The target is a DUF305 domain-containing protein from Actinomycetes.

Target sequence: MRALGTALLLAGLLTGCGASAATEPPRPEPSVSSAFNTTDRAWLQLMVPMDEQLLRVLALADKQAADPAVRRLAASITVTHRAELAQLIALRDRSGAPSTNVHAGHDMPGMMTGPEILALSNTKGAAFDRLLVKNLREHVDQSALVARSVATAGQEPAVKKLAGSIQSTRAGQRKQLAALG

Starting binder, a 69-residue minibinder: MSAKEIMKKFSKLLDEYVDIYEEALKNGGKLTPEQAEKMEKLAAEMMKDVGDPDYLAQIILWRFAQRHQ

Computed backbone of the complex, before any changes:
Amino acid sequence: MRALGTALLLAGLLTGCGASAATEPPRPEPSVSSAFNTTDRAWLQLMVPMDEQLLRVLALADKQAADPAVRRLAASITVTHRAELAQLIALRDRSGAPSTNVHAGHDMPGMMTGPEILALSNTKGAAFDRLLVKNLREHVDQSALVARSVATAGQEPAVKKLAGSIQSTRAGQRKQLAALG
Amino acid sequence: MSAKEIMKKFSKLLDEYVDIYEEALKNGGKLTPEQAEKMEKLAAEMMKDVGDPDYLAQIILWRFAQRHQ
């Protein structure tokens, strides 16, 4: 199992692509099934900034949302995502993946760009509600999609468990967002 | 270069890379020497613009995710 994920990304990194995961040789944990592969690390590096950005966006709802239902859902998702983010950060650190996101603000799937965040921050009322709900739906759909991929291609049991939990949480959040219309 | 620009520019190379990854998944995670060499060459080409192997790994994971929607 570890050989699949490691061989795939190691082949890419060993060809002189610059800095590599091979800077530090892999250290097997006492159980082979608990070792992080490159897919696990890539997923953690995607999810941490995705959740951090969403938490910043959700914080706008207190002042800028018109609909109390939108404010309540934003507060609920904030609680869920803070707990989730803490777990993601802990796993990222255990994995040895870098904590620096040098690609913040790039047009990565599942994230808003800097101009999109600025546009949202400058809206209020019903317009804010519509734009926030639209971006929350995108986040929920994209984060569920990539969590399913790491559940398949990842190796670390704790990563796969958290990815399964995220898929479940996102299904509930998708339902709540659909009820807001 | 944004992720969308990279994914558009390297669409063919990303699909070739993910094709090999999917074959390896079916074969117990093992790559032939030819497959490993091809993956290395594909990654090296994309790295000329991407510049960061962690970023490239994230882009590859997203391409894989999108193909299995």
């Amino acid at each position: 199992m570890r050989a699949l994920g490691t061989a795939l990304l190691l082949a890419g990194l060993l060809t002189g692509c610059g800095a590599s995961a091979a800077t530090e040789p892999p250290r097997p944990e006492p159980s082979v099934s608990s070792a992080f592969n490159t897919t696990d690390r890539a997923w953690l590096q995607l999810m941490v900034p995705m959740d951090e950005q969403l938490l910043r966006v959700l914080a706008l709802a207190d002042k800028q949302a018109a609909d109390p239902a939108v404010r309540r859902l934003a507060a609920s998702i904030t609680v869920t995502h803070r707990a989730e983010l803490a777990q993601l950060i802990a796993l990222r650190d255990r994995s040895g993946a870098p904590s620096t996101n040098v690609h913040a603000g790039h047009d990565m799937p599942g994230m808003m760009t800097g101009p999109e965040i600025l546009a949202l921050s400058n809206t209020k009322g019903a317009a804010f509600d519509r734009l926030l709900v639209k971006n929350l739906r995108e986040h929920v759909d994209q984060s569920a999609l990539v969590a399913r991929s790491v559940a398949t291609a990842g190796q670390e049991p704790a990563v796969k468990k958290l990815a399964g939990s995220i898929q479940s949480t996102r299904a509930g959040q998708r339902k709540q967002l659909a009820a807001l219309g | 270069m944004s992720a969308k620009e990279i994914m558009k520019k390297f669409s063919k190379l990303l699909d070739e890379y993910v094709d090999i990854y999917e074959e390896a998944l079916k074969n117990g995670g093992k790559l032939t020497p030819e497959q490993a060499e091809k993956m290395e060459k594909l990654a090296a080409e994309m790295m000329k613009d991407v510049g960061d192997p962690d970023y490239l790994a994230q882009i590859i994971l997203w391409r894989f995710a999108q193909r299995h929607q």

Every structure and binding effect described here is a computed prediction, and none has been measured in a laboratory.

## Step 1: Tyr17 and Leu31

The binder's Tyr17 grazes target Leu8, Leu9 and Gly12, while its Leu31 rests on target Ala7. How does Y17R+L31Q bind compared with the starting design, our first parent sequence?

It is predicted to bind more weakly. Neither new residue holds a steady contact, the binder shifts, and its Leu61 leaves target Val146. Long polar side chains may suit this nonpolar stretch poorly, though either substitution could be responsible.

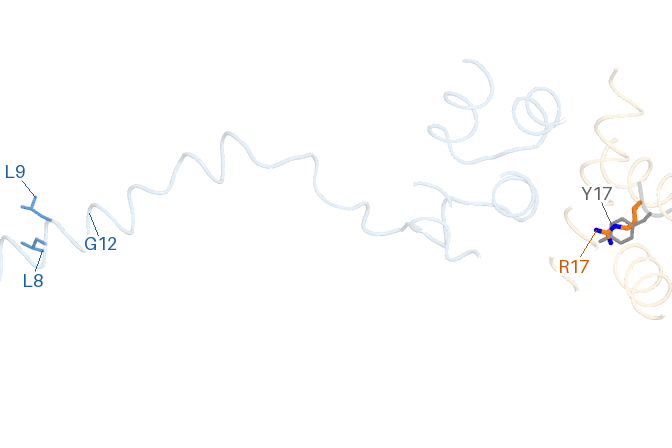
Y17R near target Leu8, Leu9 and Gly12, with the old side chain gray, the new one orange and target residues blue. Dashes in these pictures mark polar contacts in a single prediction; the text counts only contacts that most of the models share.

## Step 2: Glu40 and Phe64

Binder Glu40 lies against target Thr15, and binder Phe64 against target Ser149. Does E40M+F64L hold the target more firmly?

No, less firmly, by prediction. Met40 finds no lasting partner, and Leu64 only brushes target Ser149 and Ala153. Both positions give up packing, so the loss could come from either.

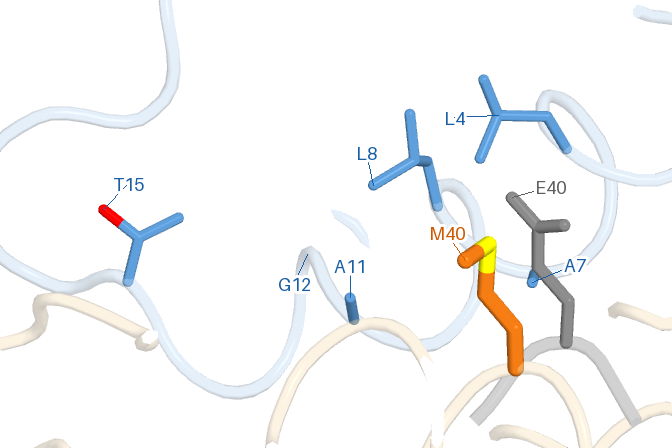
E40M with target Leu8, Ala11, Gly12 and Thr15.

## Step 3: Tyr55 and Trp62

Binder Tyr55 meets target His103 and Met108, and binder Trp62 covers target Leu46, Pro109, Gln142 and Val146. Is Y55L+W62F positive, negative or null for affinity?

Negative, the prediction says. Phe62 keeps the tryptophan's partners and adds target Met108, but Leu55 loses His103 and hardly reaches Met108. The pose moves, taking binder Asp54 off target Gln45 and Pro98. Losing the ring at 55 is the likelier cause, although it is not tested alone.

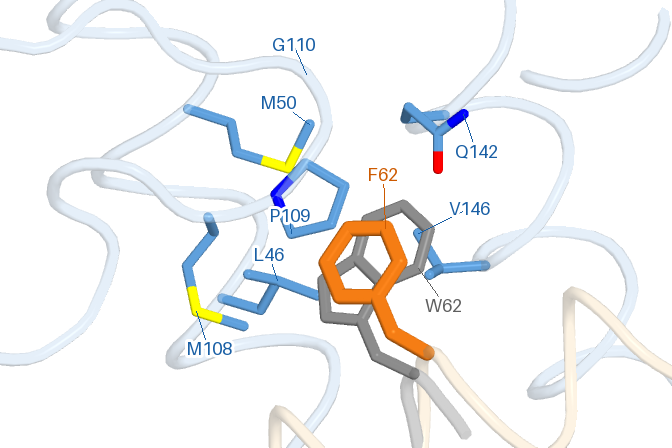
W62F among target Leu46, Met108, Pro109, Gln142 and Val146.

## Step 4: Asp52

Asp52, in the loop before the binder's third helix, makes only slight contact with target His103. Does D52V gain or lose affinity?

It loses a great deal of predicted affinity, and no reliable bound arrangement emerges. So light a contact does not explain this. Aspartate often caps the start of a helix, which valine's side chain cannot do, so the binder's own shape may suffer.

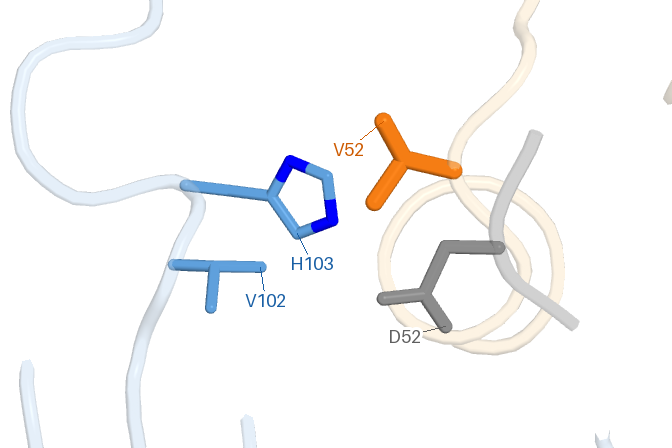
D52V laid onto the parent's pose, beside target Val102 and His103.

## Step 5: Lys4 and Ala57

Binder Lys4 packs against target Asp107 and forms a salt bridge with it, while binder Ala57 skims target Thr38 and Ala42. Would you call K4Y+A57F beneficial, harmful or neutral?

Very harmful, according to the prediction, which cannot place the binder with confidence. Tyrosine has no positive charge to offer the aspartate, and phenylalanine may be too bulky for the alanine's space. Either could account for the result.

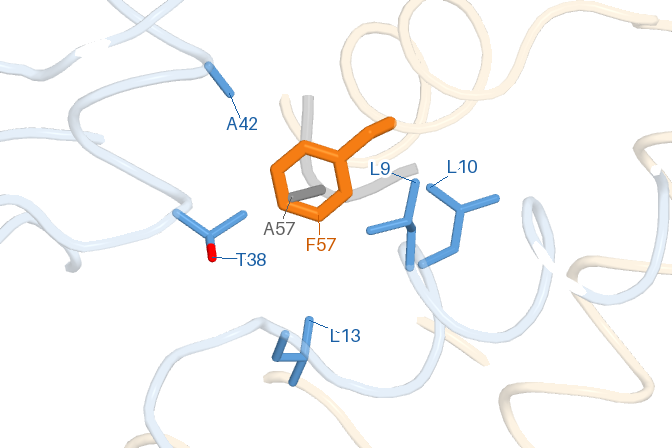
A57F with target Leu9, Leu10, Leu13, Thr38 and Ala42.

## Step 6: Leu25

Leu25, on the binder's first helix, sits against target Leu4. What would you expect from L25Q?

Expect weaker binding. Gln25 merely grazes target Thr152, and in the shifted pose binder Pro53 and Asp54 lose their packing on the target. A nonpolar side chain here probably helps seat the binder.

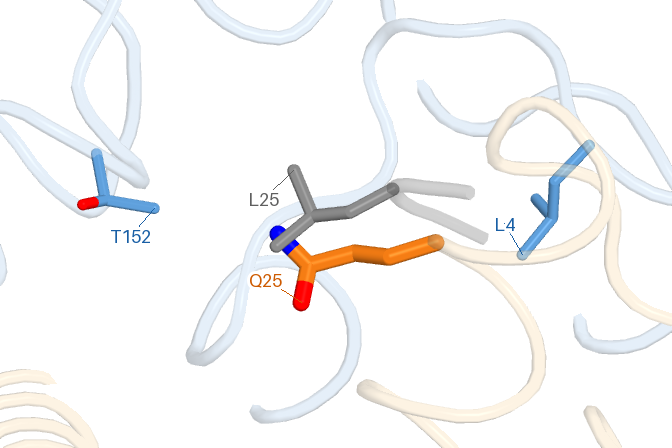
L25Q with target Leu4 and Thr152.

## Step 7: Leu31

Leu31, in the loop after the binder's first helix, touches target Ala7. How does L31A compare with the parent sequence?

It is predicted to bind more tightly, and it becomes the parent sequence. The binder resettles with Ala31 on target Leu14 and Phe64 gaining target Ala153, though Pro53 and Asp54 each give up a contact. A small nonpolar side chain may permit a fit that neither leucine nor the glutamine of step 1 allows.

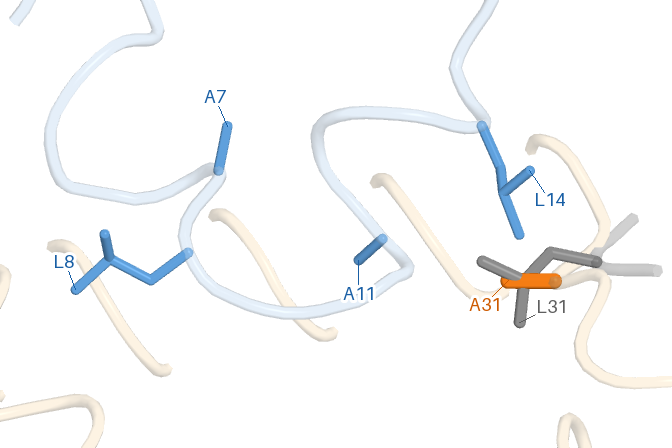
L31A with target Ala7, Leu8, Ala11 and Leu14.

## Step 8: Ala57 and Trp62

Binder Ala57 lightly touches target Thr38 and Ala42, and binder Trp62 now lies across target Leu46, Met50, Pro109, Gln142 and Val146. Does A57L+W62K leave the target more firmly bound?

No, far less firmly in the prediction, with no trustworthy placement. Lysine would bring a charge into a mostly hydrophobic patch, and leucine may crowd position 57. This pair cannot tell us which matters more.

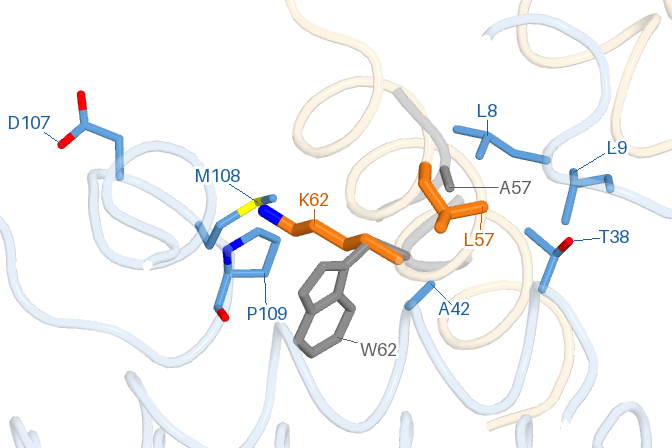
W62K and A57L laid onto the parent's pose, with target Thr38, Ala42, Met108 and Pro109.

## Step 9: Leu61

Leu61, in the binder's third helix, nestles against target Ala42, Trp43 and Val146. Is L61I positive, negative or null?

Negative for predicted affinity. The pose shifts, and Ile61 keeps target Ala42 and picks up Thr39 but loses Trp43 and Val146. Isoleucine is the same size as leucine but branches nearer the backbone, which probably stops it spanning this site.

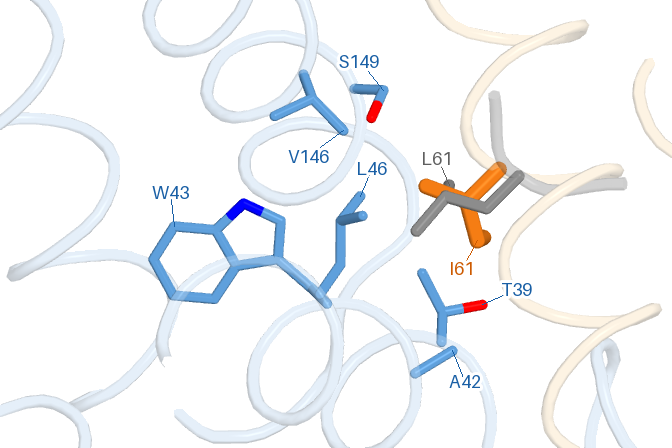
L61I among target Thr39, Ala42, Trp43 and Val146.

## Step 10: Met39

Met39, on the binder's second helix, has no stable contact with the target in the parent sequence. Does M39L gain or lose affinity?

Neither; predicted affinity is about the same, and the methionine stays. Leu39 also holds no contact. The pose moves and binder Tyr21 and His68 gain contacts, but new contacts evidently need not bring a predicted gain.

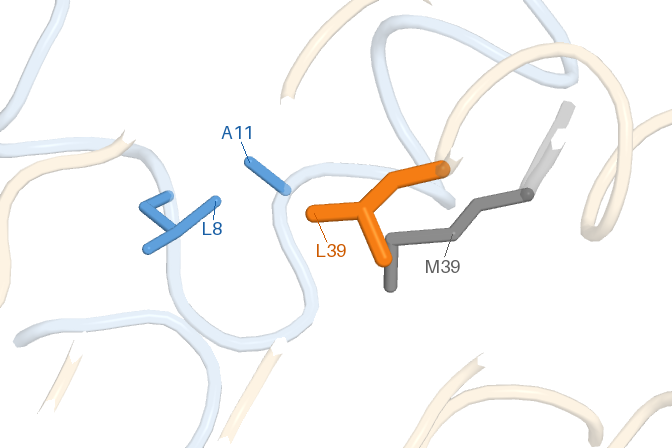
M39L near target Leu8 and Ala11.

## Step 11: Tyr21 and His68

Binder Tyr21 hydrogen-bonds to target Thr39 and leans on target Ala153, while binder His68 just reaches target Arg148. Is Y21F+H68N beneficial, harmful or neutral?

Beneficial, by prediction, and both substitutions join the parent sequence. Phe21 gives up the hydrogen bond but packs against target Leu13, Leu14 and Ala153. Asn68 remains marginal, and binder Ser2 trades packing for a hydrogen bond to target Asp107. Shedding the hydroxyl plausibly lets the ring settle among the leucines, though its effect is not isolated.

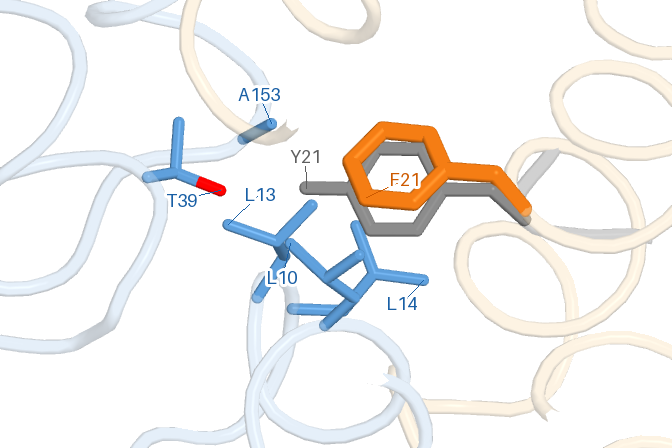
Y21F with target Leu13, Leu14, Thr39 and Ala153.

## Step 12: Leu25

Binder Leu25 now only brushes target Leu14 and Thr152. What should we expect of L25S?

Expect much weaker binding. Ser25 scarcely meets target Ala153, the pose changes, and binder Phe21 comes off target Leu13. Leu25 lies one helical turn from Phe21, so it may support that ring and matter more than its own contacts suggest.

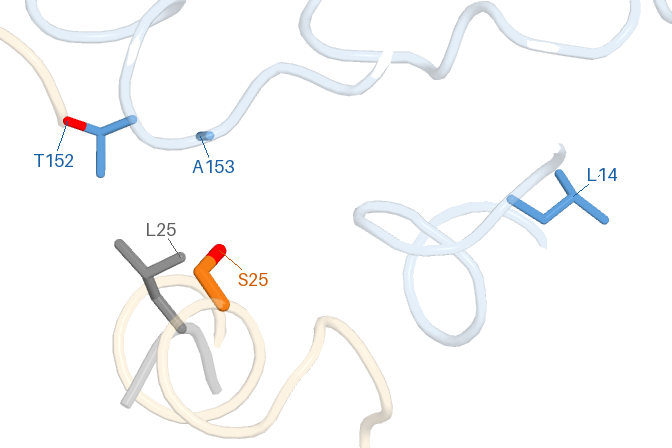
L25S with target Leu14, Thr152 and Ala153.

## Step 13: Leu25 and Ala36

Binder Leu25 has the same light contacts with target Leu14 and Thr152, and binder Ala36 has no steady ones. How does L25Q+A36I bind relative to the parent sequence?

Far more weakly, the model predicts. Gln25 does pack against target Leu14, and Ile36 grazes target Leu8 and Ala11, but binder Gln58 loses target Leu46. The result agrees with a preference for a nonpolar residue at 25, though the added bulk at 36 may contribute.

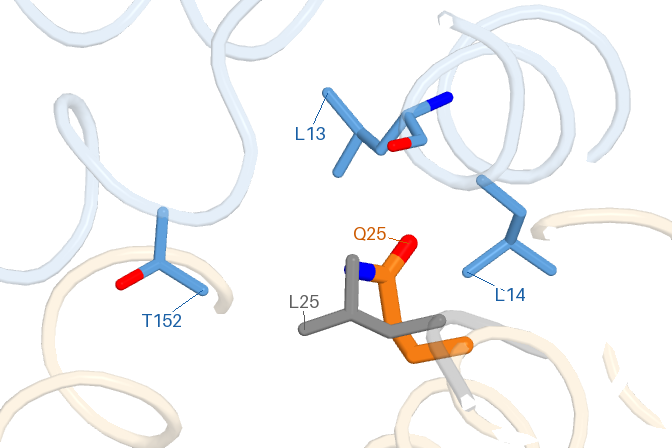
L25Q with target Leu13, Leu14 and Thr152.

## Step 14: Leu61

Binder Leu61 still contacts target Ala42, Trp43 and Val146. With Phe21 and Asn68 in place, does L61I give a firmer hold?

No, the predicted hold is looser. Ile61 again exchanges target Trp43 and Val146 for Thr39. The same result in two backgrounds suggests that this site reads shape as well as hydrophobicity.

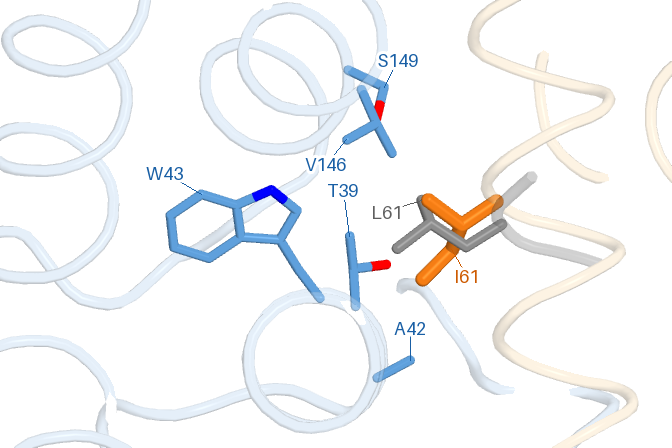
L61I with target Thr39, Ala42, Trp43 and Val146.

## Step 15: Tyr55 and Ala57

Binder Tyr55 rests on target His103 and Met108, and binder Ala57 skims target Leu10, Thr38 and Ala42. Is Y55N+A57L positive, negative or null?

Strongly negative for predicted affinity. Asn55 keeps only a faint touch on target Met108. Leu57 packs against target Thr38, but binder Asp54 loses target Gln45 and binder Gln58 loses target Ala42. Bulk at 57 may wedge the helix away, although the missing tyrosine could also be to blame.

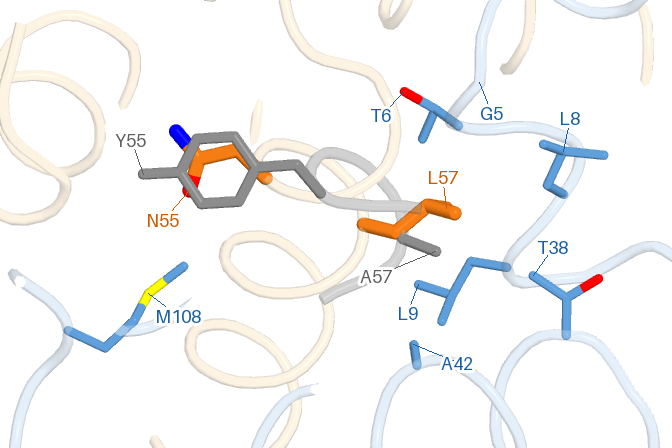
A57L and Y55N with target Thr38, Ala42 and Met108.

## Step 16: Leu56 and Gln69

Binder Leu56 packs against target Leu10, and the binder's terminal Gln69 against target Leu145. Does L56Y+Q69E gain or lose affinity?

It loses predicted affinity, even though binder Lys4 gains a salt bridge to target Asp107. Glu69 stays on Leu145, whereas Tyr56 has no steady partner. The lost leucine contact is a plausible cause, but the new charge cannot be ruled out.

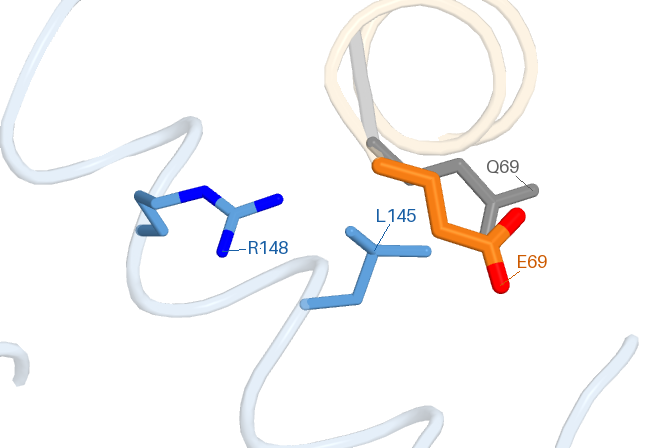
Q69E beside target Leu145 and Arg148.

## Step 17: Tyr17

Binder Tyr17 now lies against target Leu10. Is Y17F beneficial, harmful or neutral?

Most likely neutral for predicted binding, so the tyrosine stays. Phe17 packs against target Leu13 instead. One leucine partner replaces another, and the hydroxyl seems to matter little.

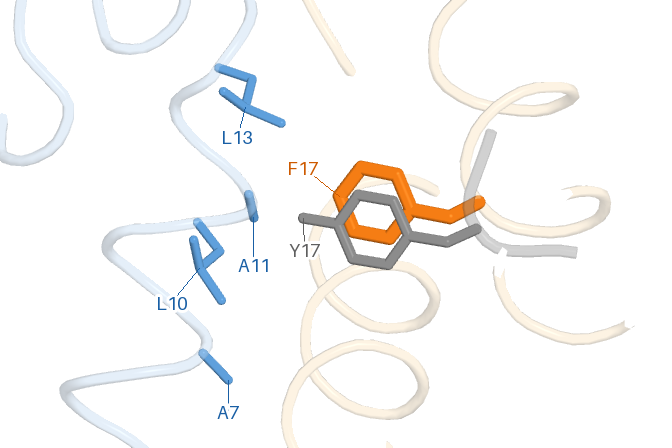
Y17F with target Leu10, Ala11 and Leu13.

## Step 18: Gly51 and Trp62

Binder Gly51 makes a backbone hydrogen bond to target Arg2, and binder Trp62 covers target Leu46, Pro109, Gln142 and Val146. What would you expect from G51K+W62L?

Expect stronger binding, and both substitutions are kept. Lys51 has no steady contact, and Leu62 retains only target Leu46 and Pro109. Binder Met7 and Leu61 each lose a contact, but binder Lys4 gains a salt bridge and a backbone hydrogen bond with target Asp107. A smaller hydrophobic residue at 62 may let that target loop settle against the binder, though lysine at 51 could also help.

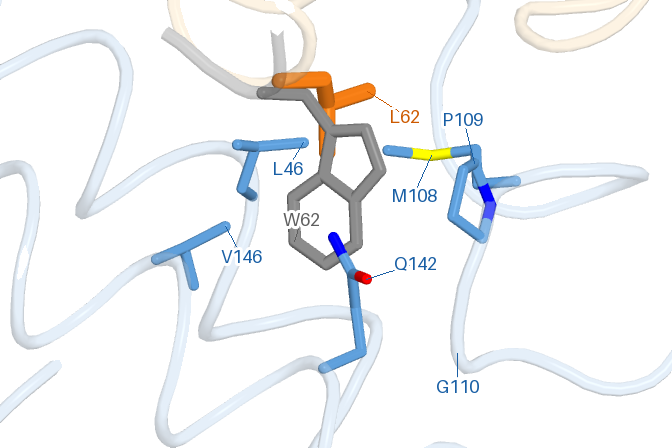
W62L among target Leu46, Pro109, Gln142 and Val146.

## What this target wants

The best design carries Y21F+L31A+G51K+W62L+H68N. It is predicted to bind far better than the starting design, with a confidently modelled interface.

Final sequence: MSAKEIMKKFSKLLDEYVDIFEEALKNGGKATPEQAEKMEKLAAEMMKDVKDPDYLAQIILLRFAQRNQ

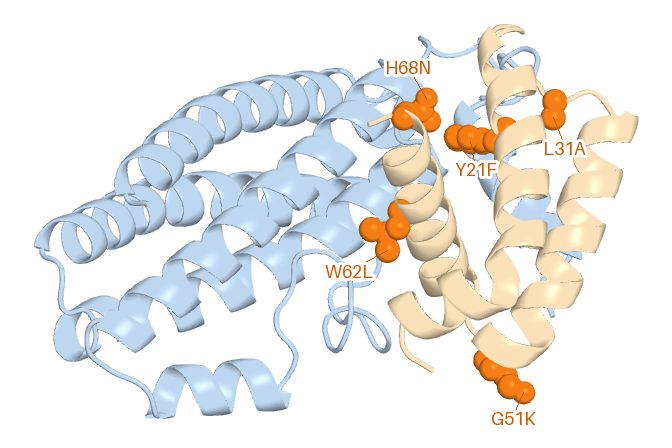
The whole final complex, with the target pale blue, the binder pale orange and the side chains that differ from the start as orange spheres.

The binder's third helix carries most of the interface. Its Gln58, Leu61 and Leu62 meet the target patch of Ala42, Trp43, Leu46 and Pro109, while its Phe64 rests on target Ser149 and its Ala65 on target Leu145 and Val146. The predictions favor leucine over isoleucine at 61 and a hydrophobic residue, not necessarily a large one, at 62. They also lean toward tyrosine at 55, against target His103, and alanine at 57, though the evidence for 55, 57 and 62 comes only from paired substitutions.

On the binder's first helix, the predictions favor Lys4 opposite target Asp107, and nonpolar Phe21 and Leu25 facing target Ala153, with the ring also on target Leu13. In the binder's loops, they favor a small alanine at 31 and aspartate at 52.

They weigh against polar residues at 25, valine at 52 and, less certainly, bulk at 57, lysine at 62 and loss of the ring at 55. Even a lightly touching residue deserves care, since single substitutions at 25 and 52 bring some of the largest predicted losses.